# Swapping residues in an antibody against a Donghicola DUF6455 protein

The target is a DUF6455 domain-containing protein from Donghicola.

Target sequence: MSVSERYDHHAKLVANMADTLGVDLLERMQRGELDGEDLRQMVHKCTGCTSPCDCANWLDANAQGSEVAPSYCRNADTFEQMKG

Starting antibody Fv, numbered sequentially along each chain: VH: QVQLQQSGAELMKPGASVKISCKSTGYSINDAAMEWIKQRPGHGLEWIGEISPFGDFSNYNEKFKGKATFTADTSSNTAYMQLSSLTFEDSAVYYCARRDDDDEYVPMAYWGQGTSVTVSS VL: DIVMTQSPSSLSASLGGRVTITCKASQDIGKKLGWYQHRPGKGPRLLIHYSDKLQPGIPSRFSGGGSGRDYSFNISNLEPEDIATYYCLQHHKIYTFGGGTKLEIK

The two are predicted to dock like this:
Amino acid sequence: MSVSERYDHHAKLVANMADTLGVDLLERMQRGELDGEDLRQMVHKCTGCTSPCDCANWLDANAQGSEVAPSYCRNADTFEQMKG
Amino acid sequence: QVQLQQSGAELMKPGASVKISCKSTGYSINDAAMEWIKQRPGHGLEWIGEISPFGDFSNYNEKFKGKATFTADTSSNTAYMQLSSLTFEDSAVYYCARRDDDDEYVPMAYWGQGTSVTVSS
Amino acid sequence: DIVMTQSPSSLSASLGGRVTITCKASQDIGKKLGWYQHRPGKGPRLLIHYSDKLQPGIPSRFSGGGSGRDYSFNISNLEPEDIATYYCLQHHKIYTFGGGTKLEIK
């Protein structure tokens, strides 16, 4: 998997994780609470994860939603801050 | 075959800065993140942080924020770590390491030989 | 942070013998654990990935196992080249090394 493909894959994982956790990234951007650089940093942090397959499987298993991110998620604290 | 060749030993005074290089052969430094690890005598191994491909983002262990700065030079296929405001606590052997790529990431599959930094007055 | 407790901190064994090293994680790490051999003057060498997967080129006398929080590493038929310090590494969330085990051959 190329670096560009890896970045795009993890961008999808970040977006899907936000949806699963009930975090509306677009709404937060519209409110000025999240900018494009913040989102880019979250994706880069996600590319450092060593559990992307587990993450994808977890997202499939929790399509109905979840209160908390998986314990390995490097963006877990960031998502918690966004939830309030 | 992947090889990581680090720069030589450094003897430094407190308050100085040092820059350690890690040259990669066999793969581009842009194919995976580069990890940096500290080994103090008697203290085992400690993760300092990582720099993403193309040098676009660095993720630091909170303990090393402000101490370590990562850079990369694609043209020479070399990653760098700078340690600033050196103290005796910074005396250690420093390693670069990178993951191998697989269905699951295989972390720290390839390591440099280590760079000894000695901070002495 | 995930704490890795590695035991023992040192051990001494005879050529041809067998040793066992353990690492206990402070939480379930889902087999996201590697074992490394570190000889002085060289970089650490990855021996085992994902708790029990032997890396290419590593002799089968090295083995690992475990799940959840409890992991083990074994060397059988000890050879002089096995004199080293061994570390576990969890990579479930970020990276934590065990404290290391210094192996001597008597």
């Amino acid at each position: 998997m190329s670096v560009s493909e890896r970045y795009d894959h993890h961008a999808k994982l970040v977006a899907n994780m936000a949806d699963t956790l009930g975090v509306d990234l677009l709404e937060r951007m519209q409110r000025g609470e999240l900018d494009g650089e913040d989102l880019r940093q979250m994706v880069h942090k996600c590319t450092g994860c060593t559990s992307p397959c587990d993450c994808a499987n977890w997202l499939d298993a929790n399509a109905q939603g979840s209160e908390v991110a998986p314990s390995y998620c490097r963006n877990a604290d960031t998502f918690e801050q966004m939830k309030g | 075959q992947v090889q990581l060749q680090q720069s030589g030993a450094e003897l430094m005074k407190p308050g100085a800065s040092v820059k350690i290089s890690c040259k990669s052969t066999g793969y581009s430094i842009n194919d995976a993140a580069m990890e940096w690890i500290k080994q103090r005598p008697g203290h085992g191994l400690e993760w300092i942080g990582e720099i993403s491909p193309f040098g676009d983002f660095s993720n630091y262990n909170e303990k090393f924020k402000g101490k370590a700065t990562f850079t990369a030079d694609t043209s020479s296929n070399t990653a760098y770590m700078q340690l600033s405001s050196l103290t005796f606590e910074d005396s250690a052997v420093y390693y670069c390491a990178r993951r191998d790529d697989d269905d699951e990431y295989v972390p720290m599959a390839y390591w440099g030989q280590g760079t000894s930094v000695t901070v002495s007055s | 942070d995930i704490v890795m407790t590695q035991s023992p901190s040192s051990l001494s064994a005879s050529l041809g013998g067998r040793v066992t090293i353990t690492c206990k994680a402070s939480q379930d790490i889902g087999k996201k654990l590697g074992w490394y051999q570190h000889r002085p003057g060289k970089g650490p060498r990855l021996l085992i990935h994902y708790s029990d997967k032997l890396q290419p080129g590593i002799p089968s006398r090295f083995s690992g196992g475990g799940s959840g929080r409890d992991y083990s590493f074994n060397i059988s038929n000890l050879e002089p080249e096995d004199i080293a310090t061994y570390y576990c590494l969890q990579h479930h969330k970020i990276y934590t090394f065990g404290g290391g085990t210094k192996l001597e051959i008597k």

All structures and binding effects here are computed predictions, not laboratory measurements.

## Heavy-chain F to Y at position 57 and N to D at position 59

What do an extra hydroxyl and a new acid do in CDR-H2? Heavy-chain F57 rests against target Q41, H44 and K45, while N59 grazes target R74.

The design ranks about level with the start, which remains the current lead. Y57 keeps the ring's contacts, and D59 forms a salt bridge with R74, without evident net benefit.

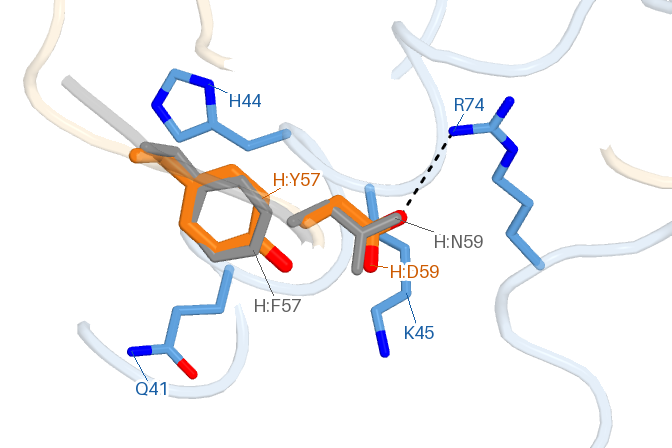
Heavy-chain F to Y at position 57 and N to D at position 59 beside target Q41, H44, K45 and R74, with old side chains gray, new ones orange and target residues blue. Only one of the repeated predictions is pictured each time, with dashes for its possible hydrogen bonds; only those that persist from model to model count as bonds in the text.

## Heavy-chain F to D at position 57, light-chain H to I at position 92

Can aspartate replace that ring while isoleucine replaces light-chain H92, which hydrogen-bonds to target S71 and leans on Y72?

The modelled interaction gets far weaker, and both swaps are dropped. The antibody cannot be placed reliably, so its new contacts are unknown. Losing either ring could be responsible.

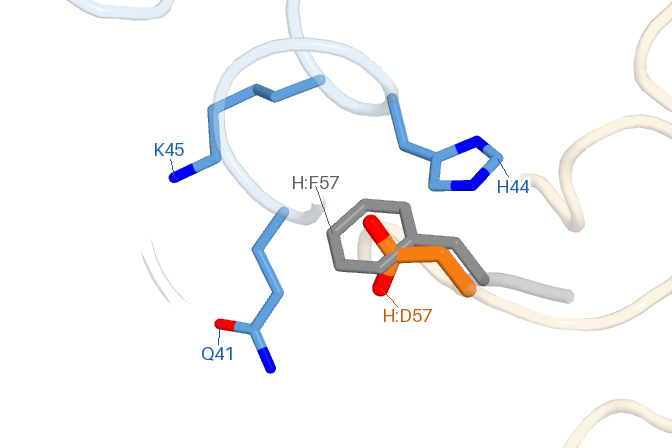
Heavy-chain F to D at position 57, overlaid on the earlier pose beside target Q41, H44 and K45.

## Heavy-chain E to D at position 104, light-chain K to H at position 93

What about a shorter acid in CDR-H3 and a histidine in CDR-L3? Heavy-chain E104 has no consistent partner, and light-chain K93 lies against target Y72.

This variant ranks higher and becomes the current lead. D104 forms a salt bridge with target R6, while H93 hydrogen-bonds to the Y72 backbone and touches target R74. Either set of contacts could explain the gain.

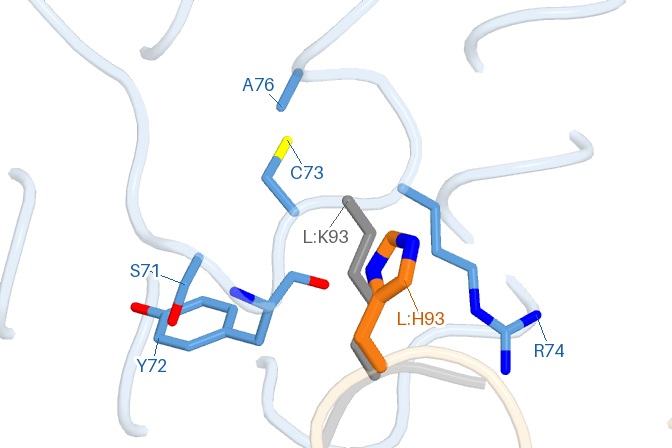
Light-chain K to H at position 93, near target Y72 and R74.

## Heavy-chain S to N at position 52 and V to G at position 106

How does an added amide combine with a deleted side chain? Heavy-chain S52 only brushes target H44, and V106 makes no lasting target contact.

The result is a much poorer predicted binder, so the current lead stays. No dependable binding arrangement emerges, and this trial cannot separate the two swaps.

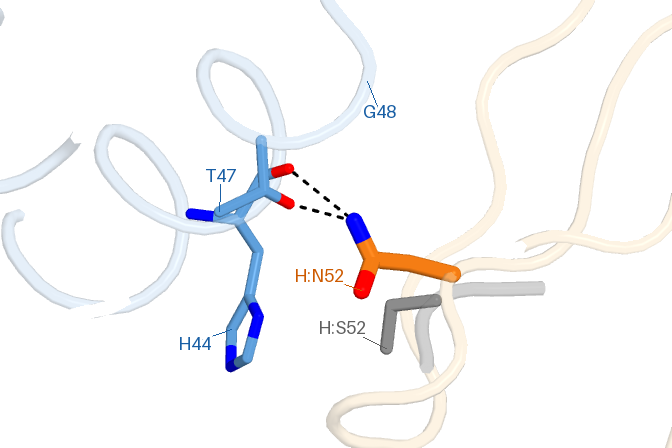
Heavy-chain S to N at position 52, with target H44, T47 and G48.

## Heavy-chain F to V at position 54, light-chain H to I at position 91

Can branched aliphatic side chains stand in for rings? Heavy-chain F54 sits against target V3, and light-chain H91 hydrogen-bonds to target T50 through both backbone and side chain.

The pair ranks far lower and is discarded. V54 touches target V3 and H44, while I91 keeps the backbone bond but trades the side-chain bond for packing. That lost bond or the reduced bulk at position 54 may be the cause.

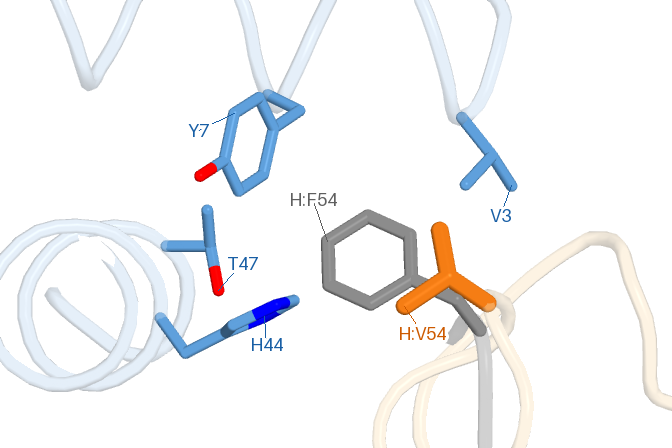
Heavy-chain F to V at position 54, among target V3, Y7, H44 and T47.

## Heavy-chain S to T at position 52, light-chain K to H at position 32

What if heavy-chain S52, skimming target H44, gains a methyl group while light-chain K32 becomes histidine? The lysine hydrogen-bonds to target S51 and forms a salt bridge with D54.

Predicted binding hardly changes, and neither swap is kept. T52 grazes target H44 and T47, and H32 retains only faint contacts. A new hydrogen bond from light-chain Q27 to target S71, plus heavy-chain D56 settling against H44, may compensate.

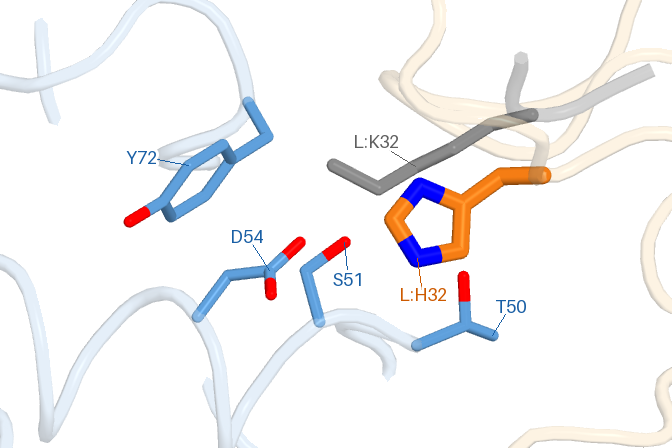
Light-chain K to H at position 32, near target T50, S51, D54 and Y72.

## Heavy-chain F to E at position 57

Can glutamate take over where heavy-chain F57 covers target Q41, H44 and K45?

The modelled interaction becomes much weaker, so phenylalanine stays. E57 keeps only the H44 packing and sits near target E37, and heavy-chain D104 loses its salt bridge to target R6. Lost packing and repulsion between the acids probably both contribute.

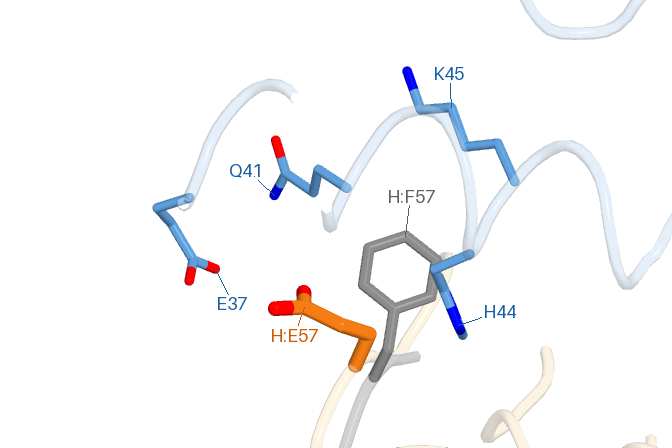
Heavy-chain F to E at position 57, with target E37, Q41, H44 and K45.

## Heavy-chain F to Y at positions 54 and 57

Do hydroxyls matter on heavy-chain F54, which meets target V3, and F57, which spans target Q41, H44 and K45?

The ranking is essentially unchanged, as is the current lead. Both tyrosines preserve those contacts, and heavy-chain D56 comes to rest on H44. The rings themselves appear to do the work.

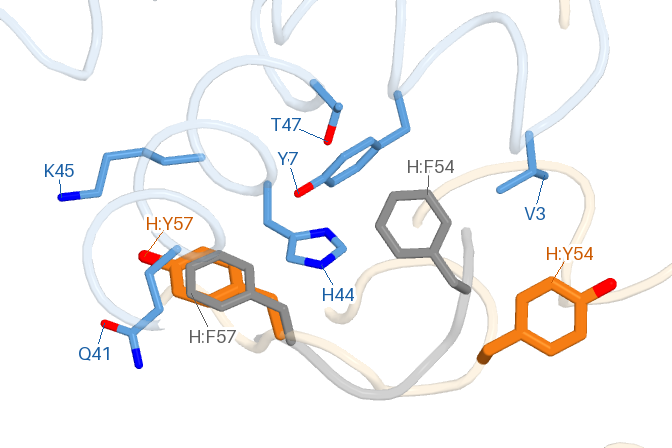
Heavy-chain F to Y at positions 54 and 57, beside target V3, Q41, H44 and K45.

## Heavy-chain A to L at position 33 and S to N at position 52

What happens when asparagine is paired with a leucine in CDR-H1? Heavy-chain A33 has no regular target contact, and S52 just reaches target H44.

Together they give a better predicted binder, which becomes the current lead. N52 hydrogen-bonds to target H44 and T47, and L33 brushes T47 and G48. The heavy-chain G55 backbone gains a bond to target R40, although the D104 salt bridge disappears. The amide's longer reach plausibly helps, but leucine may contribute too.

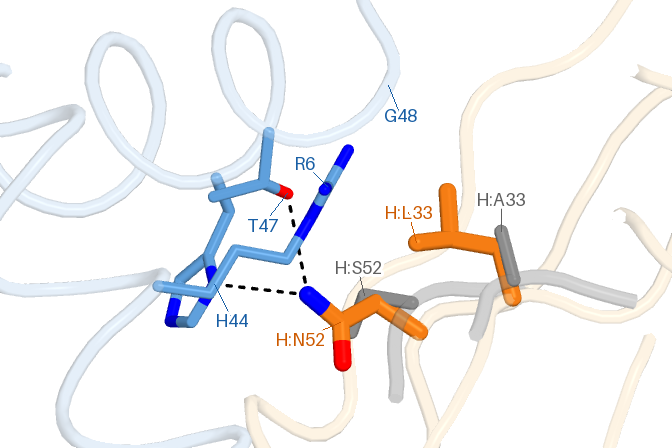
Heavy-chain A to L at position 33 and S to N at position 52, near target H44, T47 and G48.

## Light-chain H to Y at position 91

Can a larger ring replace light-chain H91, with its backbone and side-chain hydrogen bonds to target T50?

The variant ranks about the same and is not adopted. Y91 holds the backbone bond and lies against T50, while light-chain H92 loses its packing with target S71. The side-chain bond therefore seems dispensable, at least when a ring remains.

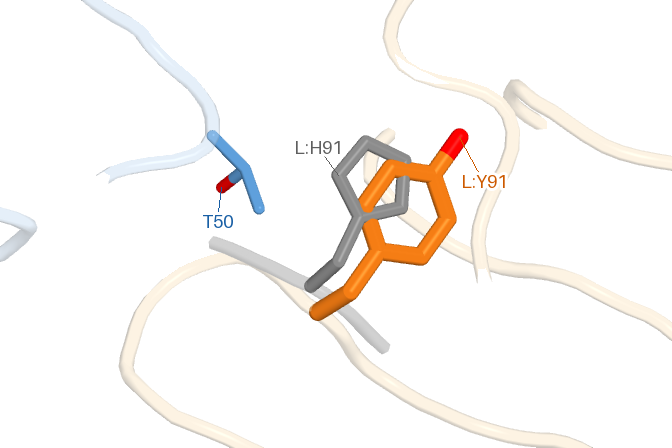
Light-chain H to Y at position 91, beside target T50.

## Heavy-chain V to G at position 106

What does glycine do alone in place of heavy-chain V106, which has no stable target contact?

The design ranks far lower, and valine is retained. G106 finds no partner either, but contacts shift elsewhere. Light-chain H91 loses its side-chain bond to target T50, and H92 leaves target S71 for a bond to S51. Heavy-chain D104 and Y105 regain bonds to target R6 and H10, respectively. Valine may brace CDR-H3 and the adjoining light chain in a way flexible glycine cannot.

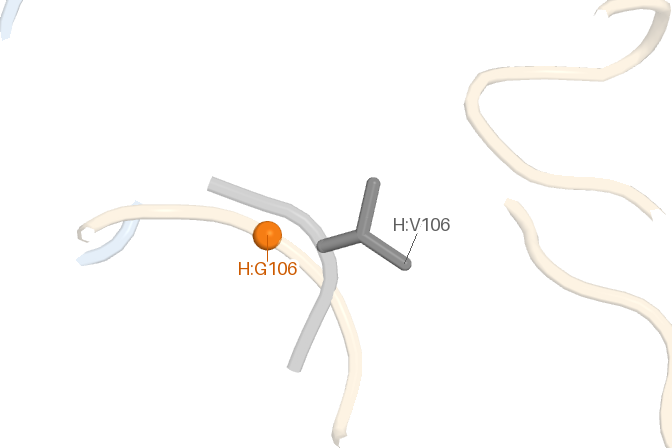
Heavy-chain V to G at position 106, with no target residue close enough to draw.

## Heavy-chain N to Y at position 59 and R to K at position 99

How do a new ring and a different positive group fare? Heavy-chain N59 skims target K45 and R74, and R99 hydrogen-bonds to the backbone of target G48.

The modelled interaction holds steady, leaving the current lead in place. Y59 settles against K45, K99 has no persistent contact, and heavy-chain D104 replaces Y105 against target P52. Gains and losses may cancel.

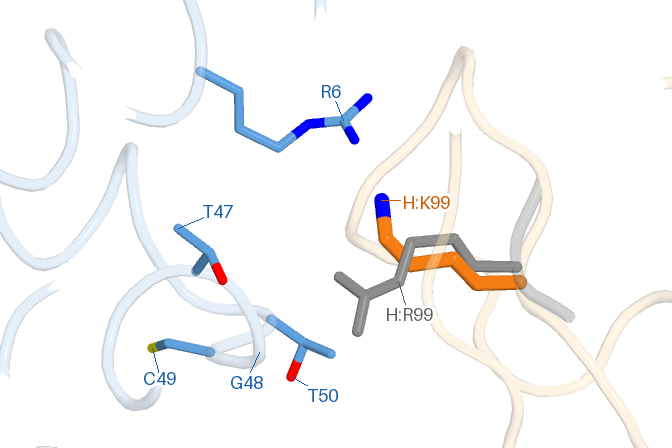
Heavy-chain R to K at position 99, near target R6, T47, G48 and C49.

## Heavy-chain N to T at position 30 and V to G at position 106

Does the glycine behave differently alongside a threonine in CDR-H1? Heavy-chain N30 lightly touches target V3, while V106 lacks a regular partner.

This is a far poorer predicted binder and is set aside. T30 grazes V3 and G106 grazes target T50. Light-chain H91 again loses its side-chain bond to T50, and H92 its packing with target S71. Glycine is the likely cause, given its effect alone.

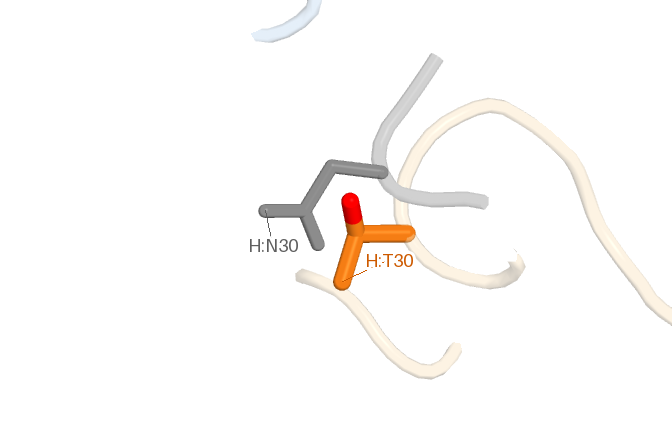
Heavy-chain N to T at position 30, with no target residue near enough to show.

## Heavy-chain N to T at position 30

And what does threonine do by itself, where heavy-chain N30 brushes target V3?

It ranks level with the current lead and is not carried forward. T30 makes the same glancing contact, which further implicates glycine in the previous trial.

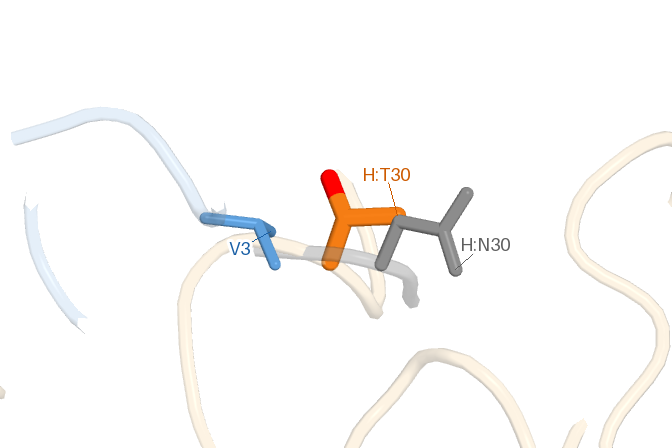
Heavy-chain N to T at position 30, beside target V3.

## Heavy-chain A to G at position 32

What comes of removing the methyl group from heavy-chain A32, which has no sustained target contact?

The modelled interaction gets stronger, making this the current lead. G32 does not engage the target either, but heavy-chain Y105 gains a hydrogen bond to target H10. Glycine may let neighboring loops settle differently, though its own contacts offer no explanation.

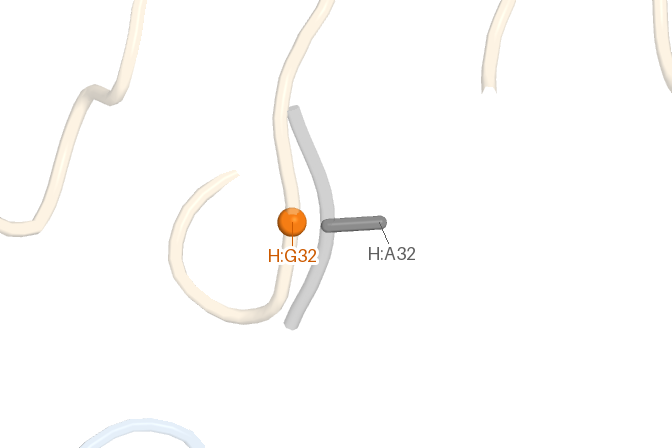
Heavy-chain A to G at position 32, with no target residue within drawing range.

## The design with its accumulated swaps

That last lead is the best overall and ranks far higher than the start. Its heavy chain carries A to G at position 32, A to L at position 33, S to N at position 52 and E to D at position 104. Its light chain carries K to H at position 93.

Final sequence: VH: QVQLQQSGAELMKPGASVKISCKSTGYSINDGLMEWIKQRPGHGLEWIGEINPFGDFSNYNEKFKGKATFTADTSSNTAYMQLSSLTFEDSAVYYCARRDDDDDYVPMAYWGQGTSVTVSS VL: DIVMTQSPSSLSASLGGRVTITCKASQDIGKKLGWYQHRPGKGPRLLIHYSDKLQPGIPSRFSGGGSGRDYSFNISNLEPEDIATYYCLQHHHIYTFGGGTKLEIK

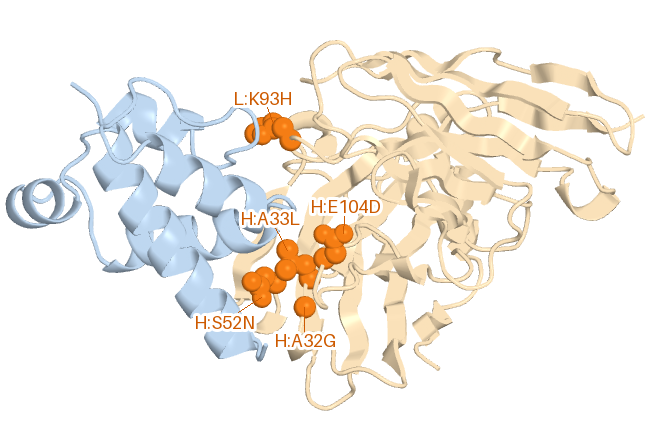
The final complex, with the target pale blue, the antibody pale orange and changed side chains as orange spheres.

## What this target wants from a binder

In the heavy chain, the predictions favor an aromatic ring at position 57 across target Q41, H44 and K45, and probably another at 54 against target V3, Y7 and H44. Phenylalanine and tyrosine serve about equally. An amide at 52, accompanied by leucine at 33, suits target H44 and T47. Around these, heavy-chain acids E50 and D101 pair with target R74 and R6, R99 bonds to the target backbone from T47 to C49, and Y105 meets target H10, T50 and P52. E50, D101 and Y105 are never swapped, so their importance is inferred from contacts.

In the light chain, the favored design uses histidines at 91, 92 and 93 to hydrogen-bond with target T50, S71 and the Y72 backbone. Tyrosine is tolerated at 91, and the salt bridge from K32 to target D54 appears replaceable.

The predictions argue against an acid at heavy-chain 57 and glycine at heavy-chain 106. Aliphatic replacements at heavy-chain 54 or light-chain 91 and 92 also look risky, although each appears only in a paired swap. Residues without steady target contacts matter too: the same glycine that weakens predicted binding at heavy-chain 106 strengthens it at heavy-chain 32.